# Shaping a nanobody against a PEP-CTERM protein

Our target is a PEP-CTERM protein-sorting domain-containing protein from unclassified Verrucomicrobiota. The site we are looking at combines a stretch of helix, neighboring loops and several strands dotted with aspartates.

Here is the target: MGRLNFTNNNGTTLNFEGSNSEKSALEFMYDTAEYKEFAQQGIDVGIGINNKSKLDFISDYEIVVELAGAVEVGDNFMLIDGETATAITVADAFTKGENIKVKLNGNELNTDDWDFVFSNGDLSITMLATIPEPAVYAAVAGALSLALAAAHRRKF

And here is our starting nanobody, 122 residues long: QVQLQESGGGLVQAGGSLRLSCAASGSIFRLRAFGWYRQAPGKEREFVATISGSGLTAYADSVKGRFTISRDNAKNTVYLQMNSLKPEDTAVYYCAVNFGYFSVRESKYNYWGQGTQVTVSS

Here is the predicted structure of the unmutated complex.
Amino acid sequence: MGRLNFTNNNGTTLNFEGSNSEKSALEFMYDTAEYKEFAQQGIDVGIGINNKSKLDFISDYEIVVELAGAVEVGDNFMLIDGETATAITVADAFTKGENIKVKLNGNELNTDDWDFVFSNGDLSITMLATIPEPAVYAAVAGALSLALAAAHRRKF
Amino acid sequence: QVQLQESGGGLVQAGGSLRLSCAASGSIFRLRAFGWYRQAPGKEREFVATISGSGLTAYADSVKGRFTISRDNAKNTVYLQMNSLKPEDTAVYYCAVNFGYFSVRESKYNYWGQGTQVTVSS
């Protein structure tokens, strides 16, 4: 998980324009515990936009945020961190579940469980629900049960 | 509009303690992130502490271990507990709030209080 900065004094525009058959995708992959550790240390993550550079979201695109771990109400995950309101332009509005999607531990979240914040060149997501880590323990418990059953049969 | 009202500033002896309060109104408090900033005479405003909607905190190196930011969602109030105060902590302290971004950067805060004076005598 890292930081990508666009710090070009001449200005660079990155366009996101796909087609009906293949969307232009921008993906963010955050481990939620690591994100919070970096944030507490003042270490920026995601995309930084400086000077005259900008991201332009035109059509047939999607932003996918993949979170691994647990989330709580009020958790915020910065995606695009601009200096000015012109750092991000979008031809139409951002819309949850259409051109911005959030997945938690591989599963797309219900749009009632999160919101995006788009203001002054910043795009982030904020959690509206507390969701614990997935049932990895159930999968591990199942594997352990199989191992115990196999061991028992071998003794017979 | 979010309105912020700081209180709790004053004069205190070095080594003493003081607690600042920031009462917020006109917003959904529990989803907002809050910060404390300070400005000493002749200096630029500097970051002190921040707290997220979920209670995540960060501190400037100069105050770590001495200052604690906290929030009370039931009272819509953010606090800054300042212990082991030093003369160099003398400043006007500002409460700030944003749309929920957890950030140490001043530019990420949209609404600011009027400030409260803290003076630490030697």
């Amino acid at each position: 998980m890292g930081r990508l900065n666009f710090t070009n004094n001449n200005g660079t525009t990155l366009n996101f324009e796909g087609s009906n058959s293949e969307k232009s995708a921008l993906e963010f992959m955050y481990d939620t515990a690591e994100y919070k550790e970096f944030a507490q240390q003042g270490i920026d993550v995601g995309i930084g936009i400086n000077n005259k550079s900008k991201l332009d979201f035109i059509s047939d695109y999607e932003i996918v945020v993949e979170l691994a771990g647990a989330v709580e109400v009020g958790d915020n995950f910065m995606l695009i961190d601009g200096e000015t309101a012109t750092a991000i332009t979008v031809a139409d509005a951002f819309t949850k579940g259409e051109n911005i999607k959030v997945k938690l531990n591989g599963n797309e979240l219900n749009t009632d469980d999160w919101d995006f914040v788009f203001s002054n060149g910043d795009l982030s997501i904020t959690m509206l629900a507390t969701i614990p880590e997935p049932a990895v323990y159930a999968a591990v418990a199942g594997a352990l049960s199989l191992a115990l059953a196999a061991a028992h049969r071998r003794k017979f | 509009q979010v309105q912020l009202q700081e209180s709790g500033g004053g004069l205190v002896q070095a080594g003493g303690s003081l607690r600042l309060s920031c009462a917020a109104s006109g917003s959904i408090f529990r989803l907002r992130a809050f910060g404390w900033y300070r400005q000493a005479p002749g200096k630029e405003r500097e970051f002190v502490a921040t707290i997220s909607g979920s209670g995540l905190t960060a501190y400037a190196d100069s105050v770590k271990g001495r200052f604690t930011i906290s929030r009370d969602n039931a009272k819509n109030t953010v606090y800054l507990q300042m212990n082991s105060l030093k003369p160099e902590d003398t400043a006007v302290y500002y409460c700030a709030v944003n749309f929920g971004y957890f950030s140490v950067r001043e530019s990420k805060y949209n609404y600011w209080g009027q400030g409260t004076q803290v003076t630490v005598s030697s």

Numbering runs sequentially along each chain, without an antibody scheme. Every structure here is modeled, and every verdict on binding is a prediction rather than a measurement.

At the start, the nanobody's CDR2 loop lies against target K36 and Q40 in the helix and G74 and D75 in a strand. CDR3 spans helix and strands, while CDR1 touches target L128. We compare each candidate with the best design so far, which we call the reference.

## 1. A33N and F99L

A33 in CDR1 has no steady partner, and F99 in CDR3 rests on target V117 and S119. Swapping both is predicted to be helpful, and this becomes our reference.

N33 now hydrogen-bonds to target N76, while L99 only grazes V117. Nanobody Y101 and the F102 backbone also engage N76, and Y101 leaves target V117 and gains a hydrogen bond to D81. The new polar network may outweigh the lost packing, though we cannot separate the swaps.

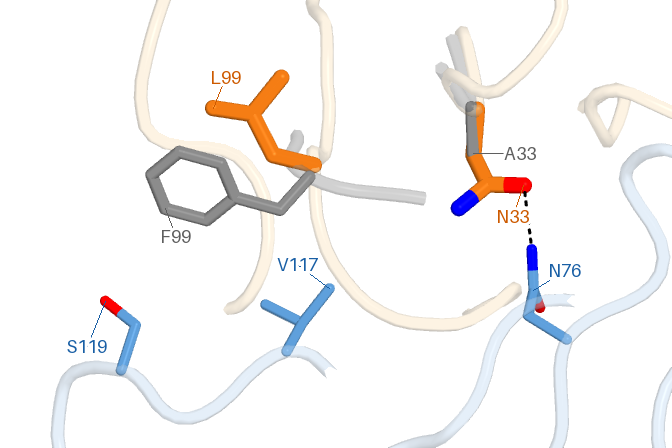
A33N and F99L beside target N76, V117 and S119, with old side chains gray, new ones orange and target residues blue. Each close-up shows one of several predicted models, with close polar atoms joined by dashes; the text counts only contacts that most of the models share.

## 2. G53F and A58M

In CDR2, G53 brushes target V73 and G74, and A58 sits against target Q40. Computed binding goes down sharply.

The nanobody can no longer be placed reliably, so we have no contacts to read. Both swaps add bulk, making crowding a reasonable guess.

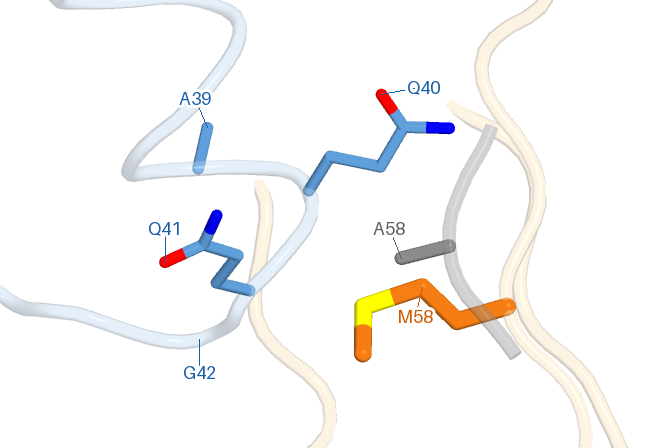
A58M near target A39, Q40, Q41 and G42.

## 3. S54N and R105K

S54 in CDR2 nestles against target G74 and D75, hydrogen-bonding to the latter. R105 in CDR3 forms salt bridges with target D44 and D81, near the like-charged R3. This candidate is expected to be a much weaker binder.

K105 keeps those charge pairings. N54 keeps the hydrogen bond but loses the packing, and nanobody L31 and A58 lose theirs too. Perhaps the longer side chain displaces CDR2.

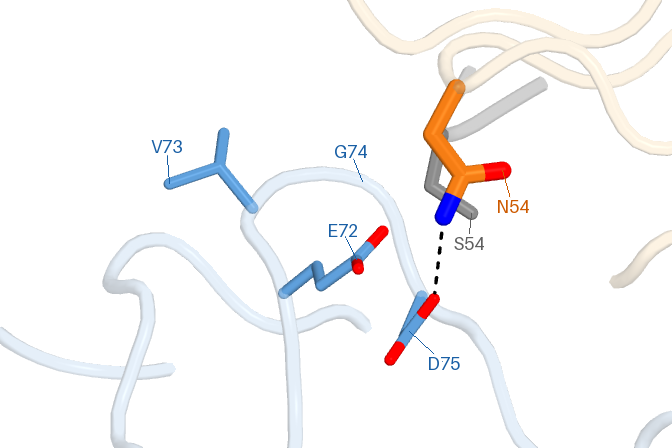
S54N alongside target E72, V73, G74 and D75.

## 4. V104R and R105K

In CDR3, V104 touches target G42, and R105 pairs with target D44 and D81. The result is predicted to bind more tightly, so we carry both swaps forward.

R104 hydrogen-bonds to the backbone of target Q40, and K105 preserves the salt bridges. Nanobody L31 moves from target L128 to V73, while Y101 loses target D122. Arginine's long reach toward the helix plausibly helps, although it is never tested alone.

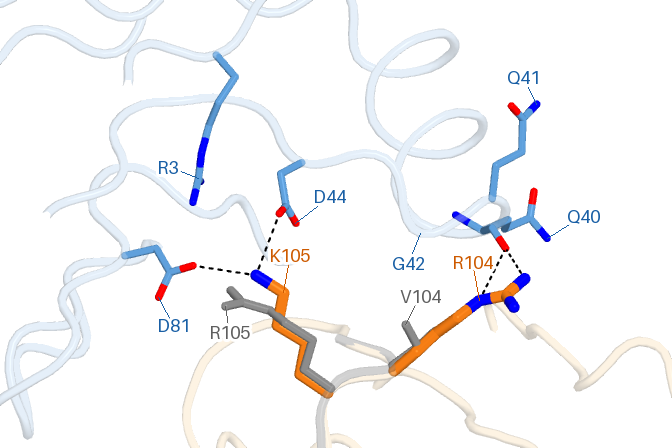
V104R and R105K among target R3, Q40, G42, D44 and D81.

## 5. T57S and F102Y

T57 in CDR2 hydrogen-bonds through its backbone to target Q40. F102 in CDR3 does likewise to target N76, while leaning on A39 and Q40. The calculation disfavors this pair.

Both backbone bonds survive, and nanobody Y101 regains target D122, but Y102 loses Q40. The added hydroxyl may disturb the ring's fit, or threonine's methyl may help shape CDR2.

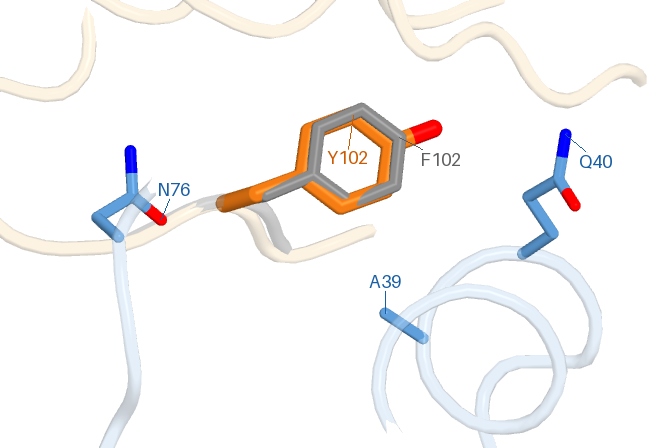
F102Y with target A39, Q40 and N76.

## 6. L31Y and S54K

L31 in CDR1 contacts target V73. S54 holds target G74 and D75, now including a backbone-to-backbone hydrogen bond with G74. These swaps are predicted to be very harmful.

No trustworthy arrangement emerges. Lysine beside an aspartate sounds attractive, but it may be too long for serine's place.

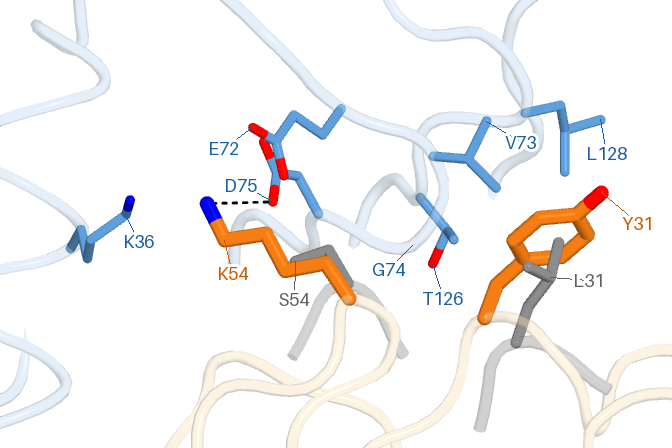
L31Y and S54K near target V73, G74, D75 and L128.

## 7. L56Y and G100D

L56 in CDR2 lies along target K36 and Q40. G100 in CDR3 skims target N76, V117, S124 and T126. Our candidate is predicted to bind far more weakly.

Y56 keeps the helix contacts, and CDR1 rearranges. D100 touches target V117 and makes a backbone hydrogen bond to S124, but brings its negative charge close to D122. That repulsion may outweigh the gains.

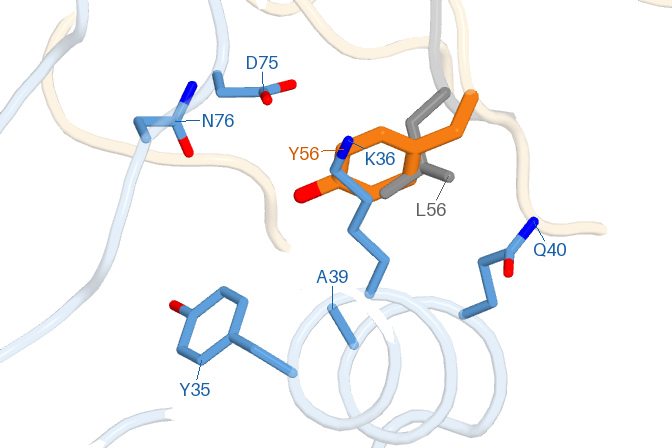
L56Y beside target K36, A39 and Q40.

## 8. L31Y and L56N

Here we replace the leucines that meet target V73 and the helix at K36 and Q40. Computed binding goes down.

Y31 reaches both target V73 and L128, while N56 gives up its packing for a hydrogen bond to the K36 backbone. Lysine and glutamine have hydrocarbon stems, which leucine probably covers better than a polar amide does.

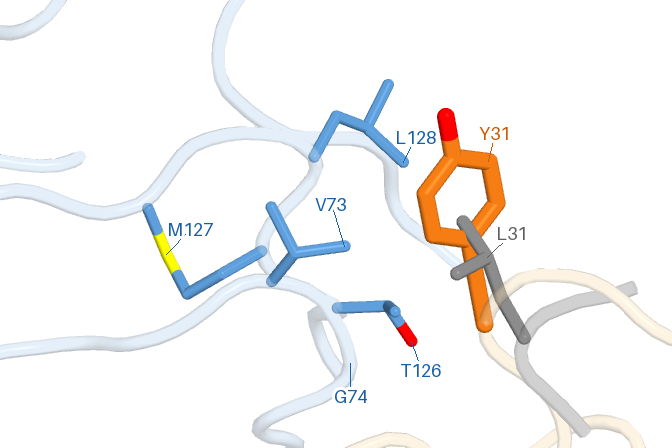
L31Y with target V73, G74, T126 and L128.

## 9. S54M and T57H

Within CDR2, S54 fits against target G74 and D75, and the T57 backbone bonds to target Q40. This combination is strongly disfavored by the calculation.

The complex is too uncertain to interpret. Methionine is longer than serine and lacks its hydroxyl, which may matter, though histidine could contribute.

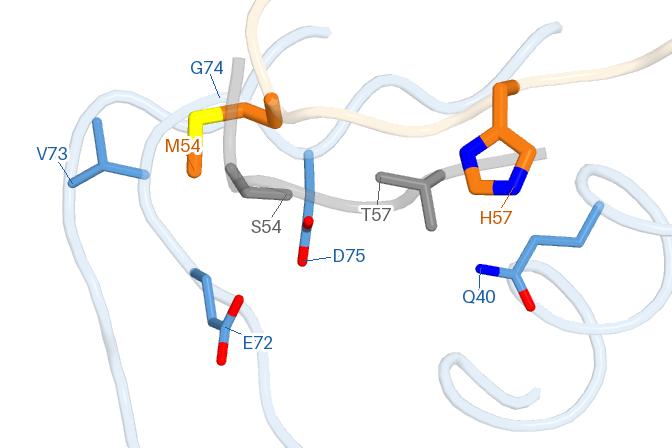
S54M and T57H near target Q40, G74 and D75.

## 10. G53D and G100S

Both glycines make only glancing contact, G53 with target V73 and G74, and G100 around target V117 and S124. We get what is expected to be a far weaker binder.

D53 presses against target G74, S100 remains loosely engaged, and nanobody L31 loses target V73. These contacts hardly explain so large a drop. Possibly CDR2 needs glycine's backbone freedom.

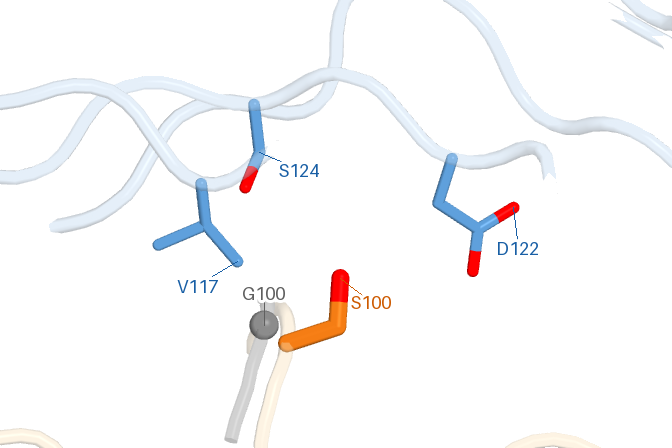
G100S beside target V117, D122 and S124.

## 11. L56F and A58S

Both CDR2 positions face the target helix, L56 at K36 and Q40, and A58 at Q40. The pair is predicted to be harmful.

Yet the packing persists, S58 adds a hydrogen bond to the Q40 backbone, and nanobody R104 picks up target Q41. The contacts leave this result unexplained.

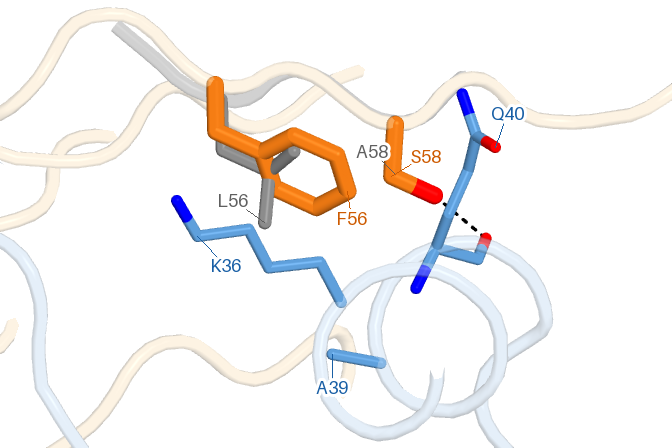
L56F and A58S against target K36, A39 and Q40.

## 12. G53H and L56Q

G53 sits lightly by target V73 and G74, while L56 covers target K36 and Q40. With these swaps, computed binding falls steeply.

We get no dependable placement. Histidine may crowd the glycine's space, while glutamine removes a nonpolar surface from beside the helix.

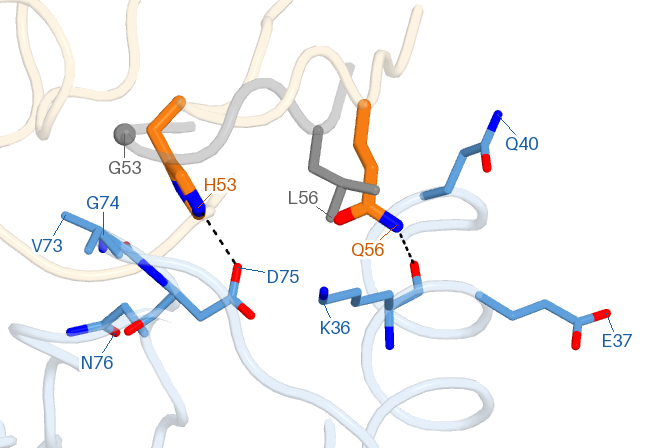
G53H and L56Q among target K36, Q40, V73 and G74.

## 13. S54D and Y101D

S54 bonds to target G74 and D75, and Y101 in CDR3 lies over target N76, M78 and S124. This version is predicted to bind much more weakly.

Its position on the target is unresolved. Adding negative charge to face an aspartate-rich site probably hurts, as may losing the aromatic ring.

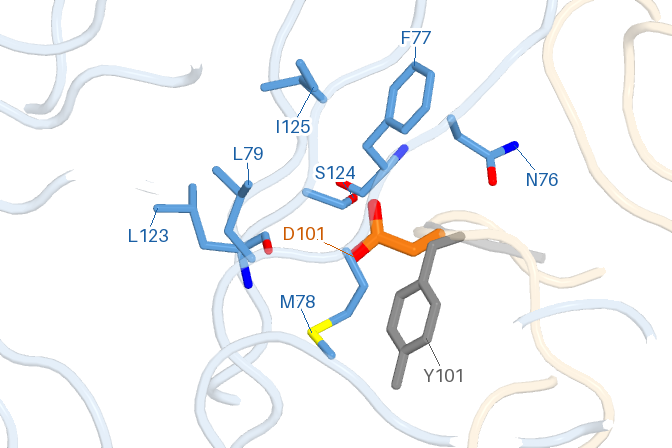
Y101D, laid onto the earlier design's pose, with target N76, M78 and S124.

## 14. G53V and T57Q

Back in CDR2, G53 grazes target V73 and G74, and T57 offers its backbone to target Q40. The calculation heavily disfavors the change.

Q57 keeps that bond. V53 now touches target G74, but nanobody S54 loses its packing against G74 and D75, and L31 leaves V73. This suggests that a side chain at 53 pushes its neighbors out of place.

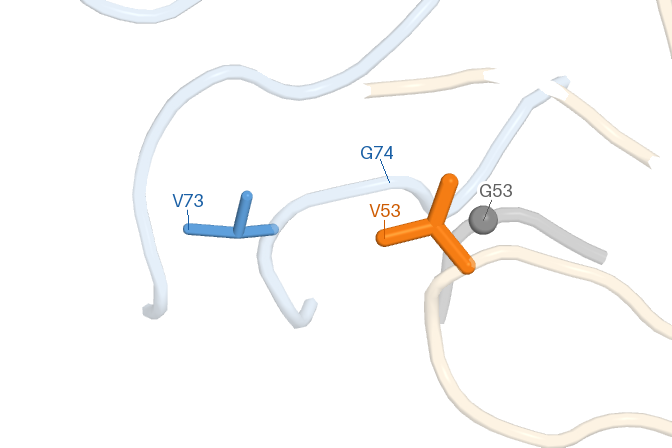
G53V next to target V73 and G74.

## 15. N33Y and G53N

N33 in CDR1 hydrogen-bonds to target N76, and G53 just reaches target V73 and G74. Replacing them is predicted to be severely harmful.

No reliable complex is found. Tyrosine may disrupt the network around N76, and losing G53 is again a suspect.

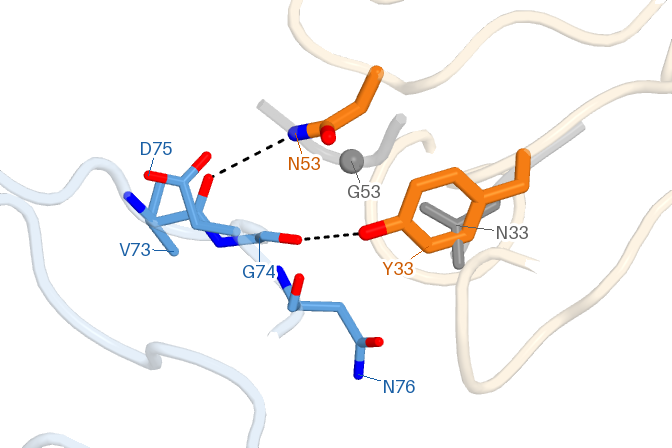
N33Y and G53N near target V73, G74, D75 and N76.

## 16. G100A and Y101F

In CDR3, G100 skims the target strands, and Y101 rests on target N76, M78 and S124. Computed binding goes up, and both swaps enter the reference.

A100 touches target D122 and hydrogen-bonds through its backbone to S124. F101 contacts target M78, D81, D122 and S124, while nanobody K108 regains packing against D122 and a bond to the target's G82 backbone. Alanine may supply the S124 bond we saw with aspartate, without the repulsion, though phenylalanine could share the credit.

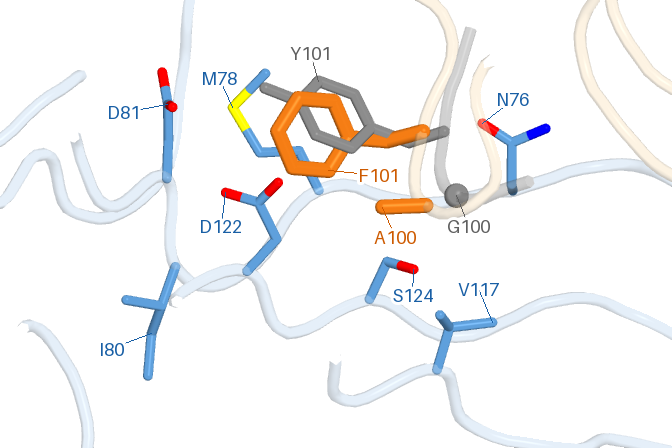
G100A and Y101F with target M78, D81, D122 and S124.

## The design and its lessons

Our best design comes from candidate 16 and carries A33N, F99L, G100A, Y101F, V104R and R105K. It is predicted to bind far more tightly than the start, with a confidently modeled interface.

Its sequence is: QVQLQESGGGLVQAGGSLRLSCAASGSIFRLRNFGWYRQAPGKEREFVATISGSGLTAYADSVKGRFTISRDNAKNTVYLQMNSLKPEDTAVYYCAVNLAFFSRKESKYNYWGQGTQVTVSS

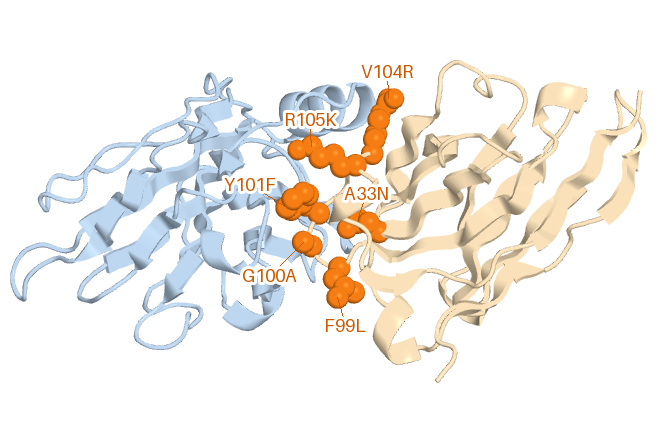
The whole final complex, with the target pale blue, the nanobody pale orange and side chains that differ from the start as orange spheres.

So what does this target want? Every swap comes paired, so our lessons about single positions are inferences. In CDR2, the predictions favor small residues against target G74 and D75: glycine at 53 and hydrogen-bonding serine at 54. Along the target helix, they favor aliphatic L56, compact A58 and threonine at 57, which bonds through its backbone.

Around target N76, they favor an amide at nanobody position 33 and the backbone bond from F102, whose ring meets target A39. Elsewhere in CDR3, they favor small, neutral A100 and aromatic F101 over the strands, R104 reaching the target's Q40 backbone, and positive charges at 105 and 108 facing target D44, D81 and D122.

The predictions argue against enlarging nanobody positions 53 and 54, making 56 polar or aromatic, and bringing acidic side chains to this already acidic site.